Side-chain replacements in a minibinder against a bacterial cytoplasmic protein

The starting design is a helical minibinder of 85 residues that rests its first and fourth helices against a loop of its target, a bacterial cytoplasmic protein.

Starting design: SEEVEYFRKAIEQLFREYPDPEMAELFNEAIELLESDDPEAVEKLEELVEEMKEEAEKLDDAFKAIYSLYINAAEILVEKKKAAQ

Target: MNTRKTPPAPLKAGELCFGLNRETDERSLEAFLHRFAEPAFLRALIPRLEEEEITTLLDFLSRLMHRHCSEKEYHRLFLKD

Folding the sequences together gives this model.
Amino acid sequence: MNTRKTPPAPLKAGELCFGLNRETDERSLEAFLHRFAEPAFLRALIPRLEEEEITTLLDFLSRLMHRHCSEKEYHRLFLKD
Amino acid sequence: SEEVEYFRKAIEQLFREYPDPEMAELFNEAIELLESDDPEAVEKLEELVEEMKEEAEKLDDAFKAIYSLYINAAEILVEKKKAAQ
């Protein structure tokens, strides 16, 4: 986590785009995940998921964390324990 | 340009994951126009982006949502090309 630049403002829903450049792709993904993770949206979405969809999503997200985060980062940043 | 090259790679990945021949044709045509010296390229690109939006409306909701993210990038590239004239 470098502080070389001030973080850009979050993208609004109509501003999400993919394929323009890496920096914008990263901003778009962060904004997408923030919207996806809103409690009201999750409360509506999760009960509608099939068991396979739940398992597939958890597996993919867990693999990303395992592949790219150290054990210390996982505990510090994700579990916050 | 560097941005057009990035876009080309991104849409190649998009087509592999979400195949749609009509959309692929539109995006590939857009890349050709973005790299073109044709003085009418921007006008053609603006029409092409509108055509992309129309074609996206024919897709199921999942495909439409994903393609719309890349159509937004195409719009930005067209705006940049227009500004450079």

All structures and binding outcomes here are computational predictions, and none has been measured.

On binder helix 1, Y6 lies across target residues G19 to R22 and reaches D25, while F7 and A10 meet target G19. On helix 4, L69, Y70 and N72 cover target L16 to F18, and A73, I76 and L77 gather around target L20. Every replacement is in the binder, and each mutant is compared with the parent, meaning the best design so far.

Q: What happens with A65G and L69A? On helix 4, A65 has no lasting target contact, while L69 touches target L16 and F18 and shares a backbone hydrogen bond with F18.

A: Predicted affinity increases, and this mutant becomes the parent. A69 keeps the same contacts, and binder A73 now reaches target G19. A smaller side chain may let the helix settle closer to the loop, though the two replacements cannot be judged separately.

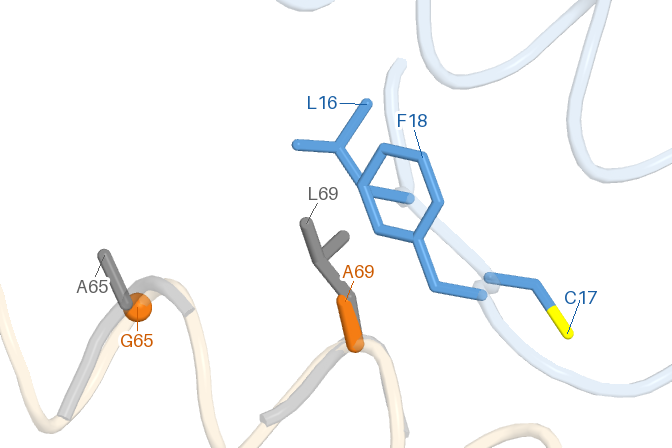
L69A and A65G near target L16, C17 and F18, with the old binder laid onto the new pose, old side chains in gray, new ones in orange and target residues in blue. Only one of the repeated predictions is pictured each time, with dashes for its possible hydrogen bonds; the text goes by what most predictions agree on, which may be fewer bonds.

Q: How do E3A and A69I fare? E3, on helix 1, grazes target L20, and A69 sits against target L16 and F18.

A: Computed binding goes down. A3 still grazes L20, and I69 adds target C17 and F32, but binder A73 loses target G19. Isoleucine may prop the helix away from the loop, although E3A could also contribute.

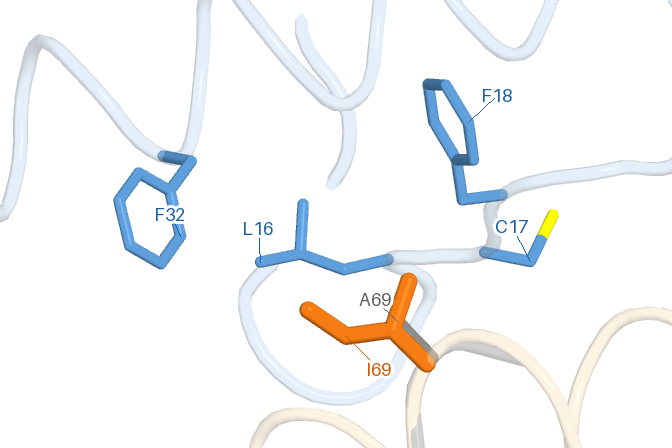
A69I beside target L16, C17, F18 and F32.

Q: What about A69I, A73Y and A83D, all on helix 4? In the parent, A69 meets target L16 and F18, A73 meets target G19 and L20, and A83 meets target K5.

A: The mutant scores far below the parent. It cannot be placed reliably on the target, so its contacts are unknown. A tyrosine ring may not fit where alanine lies against the loop, but any of the three replacements could be responsible.

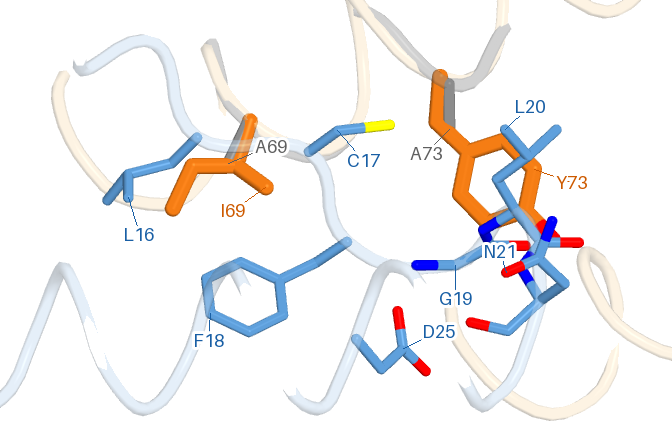
A73Y and A69I laid onto the parent's pose, with target L16 to N21 and D25.

Q: And if A69I is paired with I66N? I66, also on helix 4, makes no regular contact with the target, whereas A69 rests on target L16 and F18.

A: Predicted binding is reduced. I69 keeps those neighbours and the backbone hydrogen bond, N66 stays clear of the target, and binder A10 gains contact with target G19. Every mutant with A69I has now fallen behind, which casts suspicion on isoleucine here without isolating it.

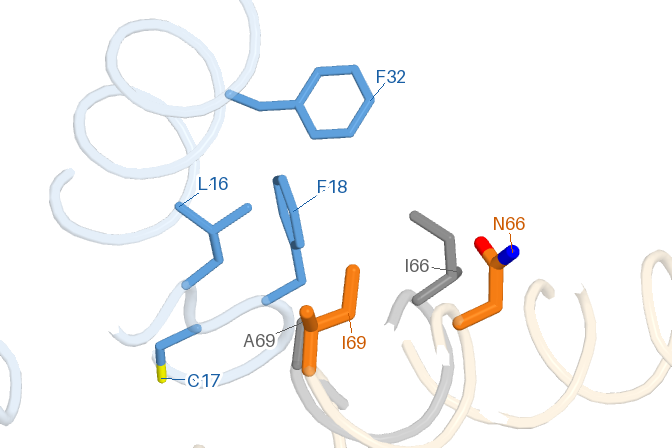
A69I and I66N, with target L16, C17, F18 and F32.

Q: What does K80R do? K80, near the end of helix 4, leans on target P8.

A: Computed binding goes up, and K80R is carried forward. R80 only brushes target P8 and L20. Arginine keeps the positive charge and spreads it over a broader, flat group, but such light contacts do not explain the gain.

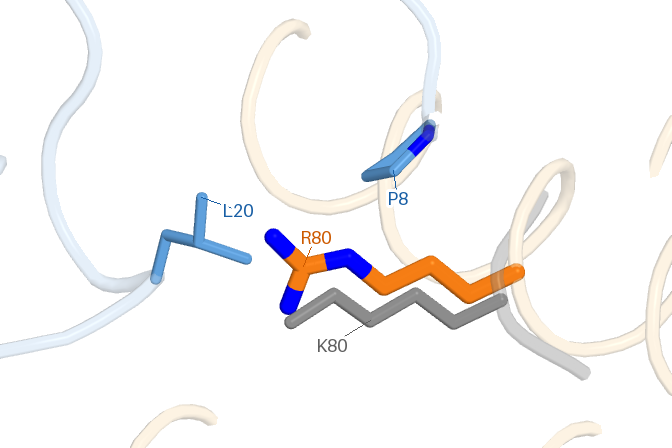
K80R with target P8 and L20.

Q: How does the parent respond to E47R? E47 is on helix 3 and has no stable target contact.

A: Predicted affinity decreases. R47 does not engage the target either, so the interface offers no explanation. Reversing the charge might affect the binder's own electrostatics.

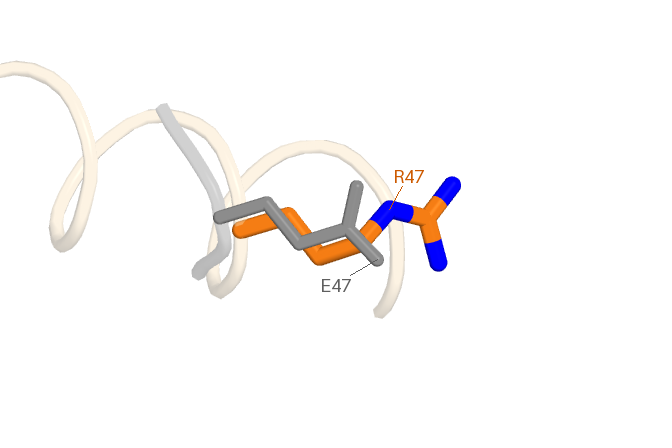
E47R, with no target residue near enough to draw.

Q: What follows from E2G and F15L on helix 1, together with E32A on helix 2? None of the old residues consistently touches the target.

A: Predicted binding is essentially unchanged, and the parent stays. The new residues also remain off the interface, which is probably why the set is tolerated.

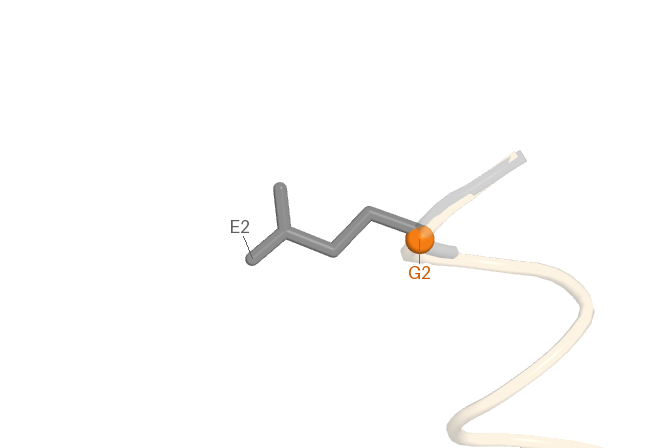
E2G, with no target residue in drawing range.

Q: What comes of E50A on helix 3, with A62V and A74L on helix 4? Here too, the old residues lack lasting target contacts.

A: This mutant scores above the parent and takes its place. The new residues form no regular target contacts, so the cause is not visible at the interface. Larger nonpolar side chains or helix-friendly alanine might steady the binder's fold, but no single replacement can take the credit.

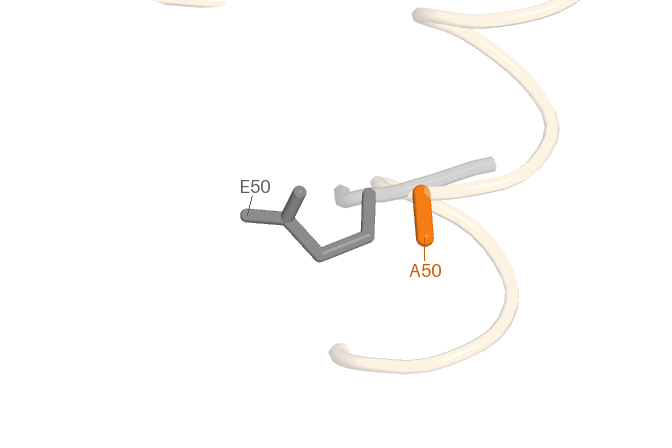
E50A, with no target residue close enough to show.

Q: What is the effect of Y6T and F7L? Y6 spans target G19, L20, N21, R22 and D25, with hydrogen bonds to D25 and the R22 backbone. F7 lies against target G19.

A: Computed binding goes down sharply. T6 merely skims G19 to N21 and makes neither hydrogen bond, and binder A73 loses G19. New hydrogen bonds, from the L7 backbone to that of target G19 and from binder N72 to the target G14 backbone, do not make up the difference. Threonine is probably too short to do tyrosine's job, though F7L may share the blame.

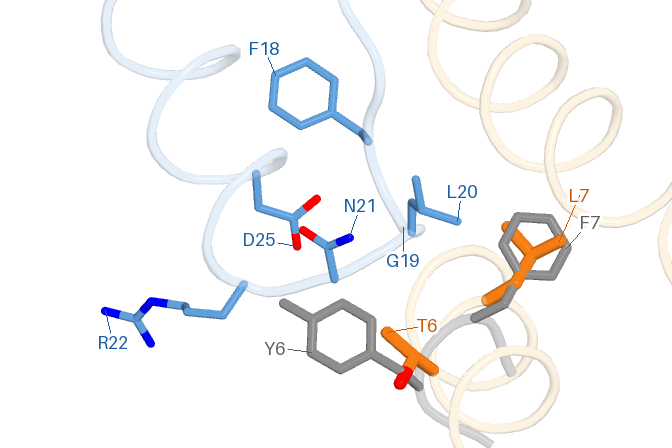
Y6T and F7L facing target F18 to R22 and D25.

Q: How about Y6E with A10H? Y6 hydrogen-bonds to target R22 and D25, and A10, a helical turn away, lightly touches target G19.

A: Predicted affinity decreases greatly. E6 keeps only a faint contact with G19, while H10 rests on G19 and hydrogen-bonds to D25. Glutamate lacks the ring's broad surface and may be repelled by the acidic D25, a likely cost that the histidine bond does not appear to repay.

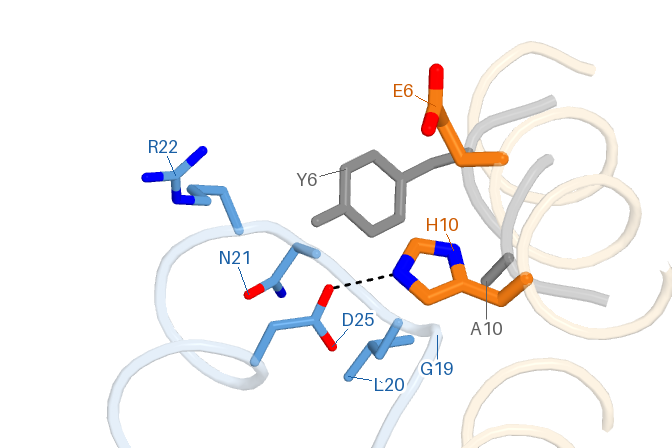
Y6E and A10H near target G19 to R22 and D25.

Q: Where do Y6R, A10N and A69N lead? Y6 covers target G19 to R22 and D25, A10 grazes target G19, and A69 touches target L16 and F18.

A: Predicted binding is strongly reduced. R6 forms a salt bridge with D25 and touches N21 and R22, but gives up G19, L20 and the bond to the R22 backbone. N10 meets G19 and N69 keeps alanine's contacts, while binder N72 loses target C17 and A73 loses target G19. Charge pairing may be a poor substitute for the ring, although the asparagines cloud that reading.

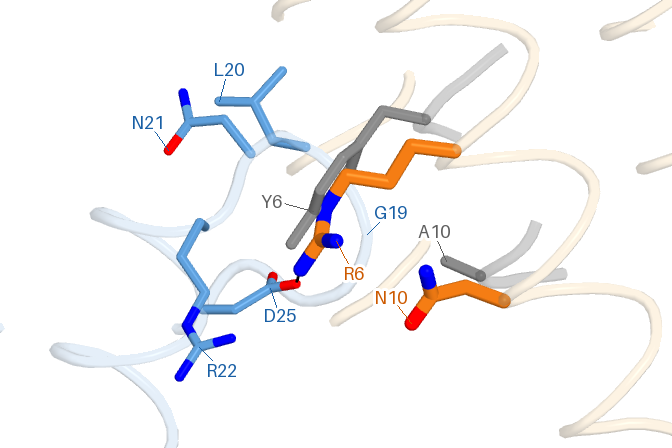
Y6R and A10N alongside target G19 to R22 and D25.

Q: What happens with F7Y, A10L and N72S? F7 touches target G19, as A10 does faintly. N72, on helix 4, lies against target E15 and C17 and hydrogen-bonds to the target L16 backbone.

A: The mutant scores below the parent. Y7 and L10 both contact G19, but S72 only grazes L16 and C17, and the hydrogen bond is gone. Serine probably cannot reach as far as the asparagine amide, though its effect is not isolated.

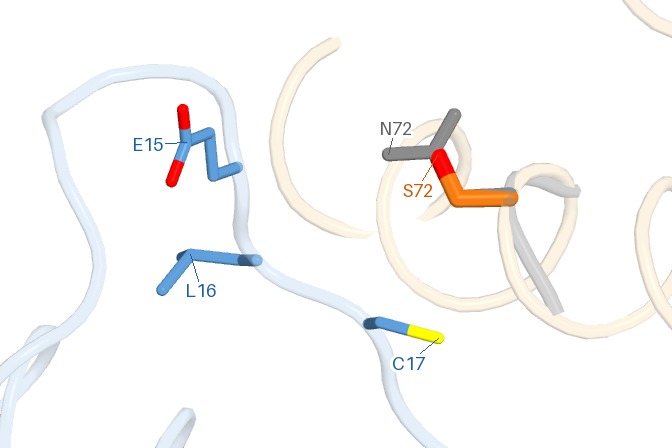
N72S with target E15, L16 and C17.

Q: What does A69V do alone? A69 sits against target L16 and F18, with its backbone bonded to that of F18.

A: There is a large drop in computed binding. V69 preserves those contacts, yet binder A73 loses target G19. Valine, like isoleucine, branches right beside the backbone, which may crowd this close approach and suits a helix less well than alanine does. Size alone seems insufficient as a reason, since two mutants with the larger isoleucine lose less, albeit against an earlier parent.

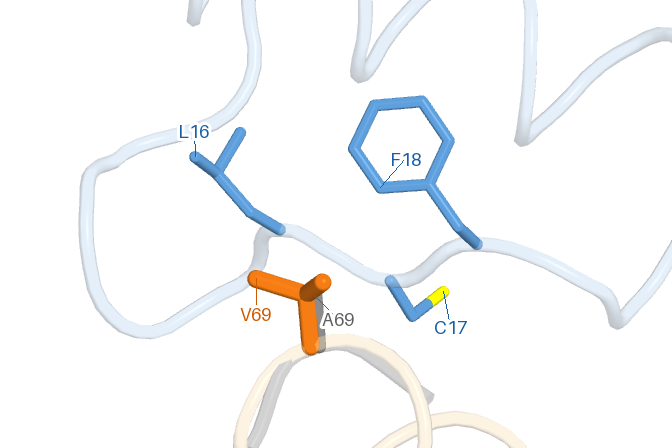
A69V next to target L16, C17 and F18.

Q: How do E3R and L77I compare with the parent? E3 brushes target L20 from helix 1, and L77 rests on it from helix 4.

A: They score about level with it and are not kept. R3 makes fuller contact with L20, and I77 maintains leucine's contact. Position 77 appears to accept either nonpolar shape, and the added contact brings no evident benefit.

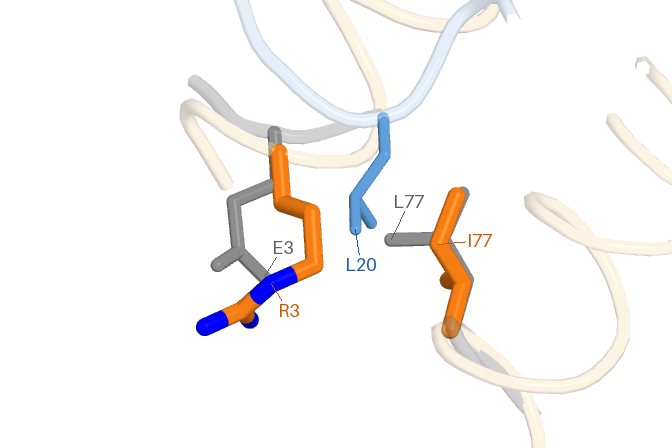
L77I and E3R around target L20.

Q: What if E3R comes with R80E? In the current parent, both E3 and R80 just skim target L20.

A: Predicted affinity holds about steady, so the parent remains. R3 again lies against L20, while E80 has no lasting target contact. Either arginine at 80 matters little in this parent, or the two opposite charge changes offset each other.

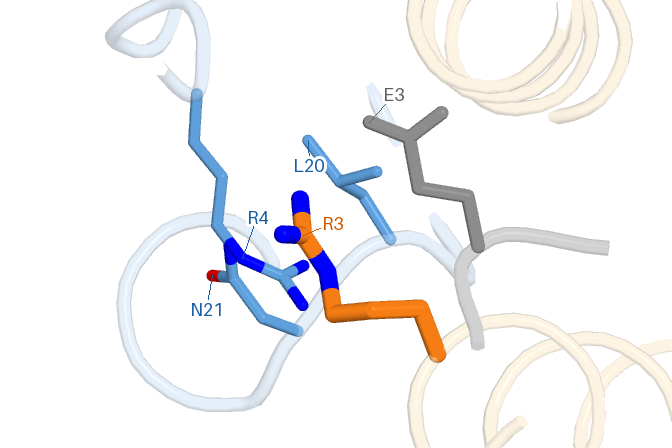
E3R with target R4, L20 and N21.

Q: What does E47R do now that the parent carries E50A, A62V and A74L? E47 still has no regular target contact.

A: This time predicted binding is about unchanged, and the replacement is not adopted. R47 stays off the interface. Contacts do not explain the difference from its earlier showing, which may reflect the altered parent or variation in the prediction.

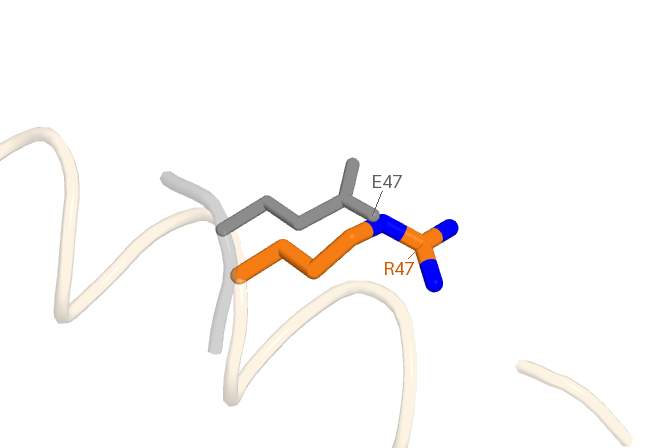
E47R, with no target residue close enough to appear.

Q: What is the result of Y6I alone? Y6 lies over target G19 to R22 and hydrogen-bonds to target D25 and the R22 backbone.

A: Computed binding goes down. I6 makes only glancing contact with G19 and L20 and loses both hydrogen bonds. Binder A73 loses target G19, while binder N72 gains a bond to the target G14 backbone. Nonpolar bulk apparently cannot replace a long, flat ring tipped with a hydroxyl.

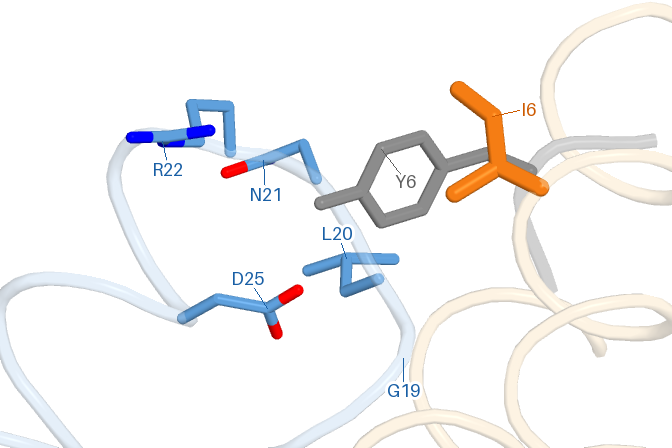
Y6I opposite target G19 to R22 and D25.

The best design overall is the last parent, which carries E50A, A62V, A65G, L69A, A74L and K80R. It scores far above the starting design, and its interface is predicted with confidence.

Final design: SEEVEYFRKAIEQLFREYPDPEMAELFNEAIELLESDDPEAVEKLEELVAEMKEEAEKLDDVFKGIYSAYINALEILVERKKAAQ

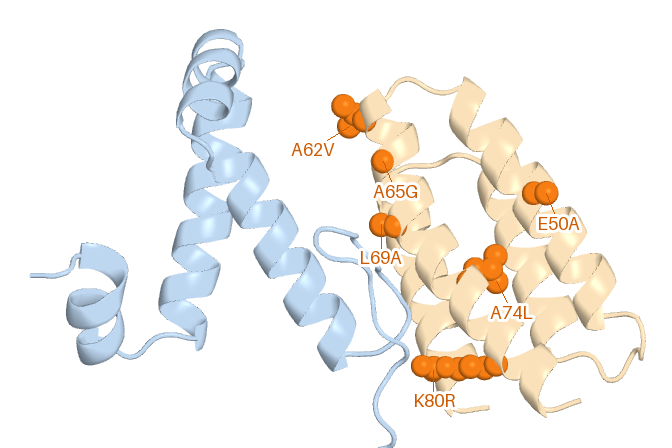
The final complex, with the target in pale blue, the binder in pale orange and side chains that differ from the start as orange spheres.

Against this target, the predictions favor a binder that fits closely along the loop from E15 to N21 and bonds to its backbone. On helix 1 they favor tyrosine at position 6, covering target G19 to R22 and hydrogen-bonding to R22 and D25, with F7 beside it on target G19. Every mutant lacking this tyrosine has lower predicted affinity, though only Y6I tests the position alone.

On helix 4 they favor a small alanine at 69, where the backbone bonds to target F18. With less certainty, they favor alanine at 73 and an asparagine amide at 72 to reach the target L16 backbone. Binder Y70 on target F18, and binder I76 and L77 on target L20, complete the nonpolar surface, although 70 and 76 are never varied. The predictions argue against branched side chains at 69 and, more tentatively, against bulk at 73 or a shorter residue at 72. An extra contact or salt bridge is no assurance of better computed binding, particularly when it comes at the expense of the tyrosine or the close fit to the loop.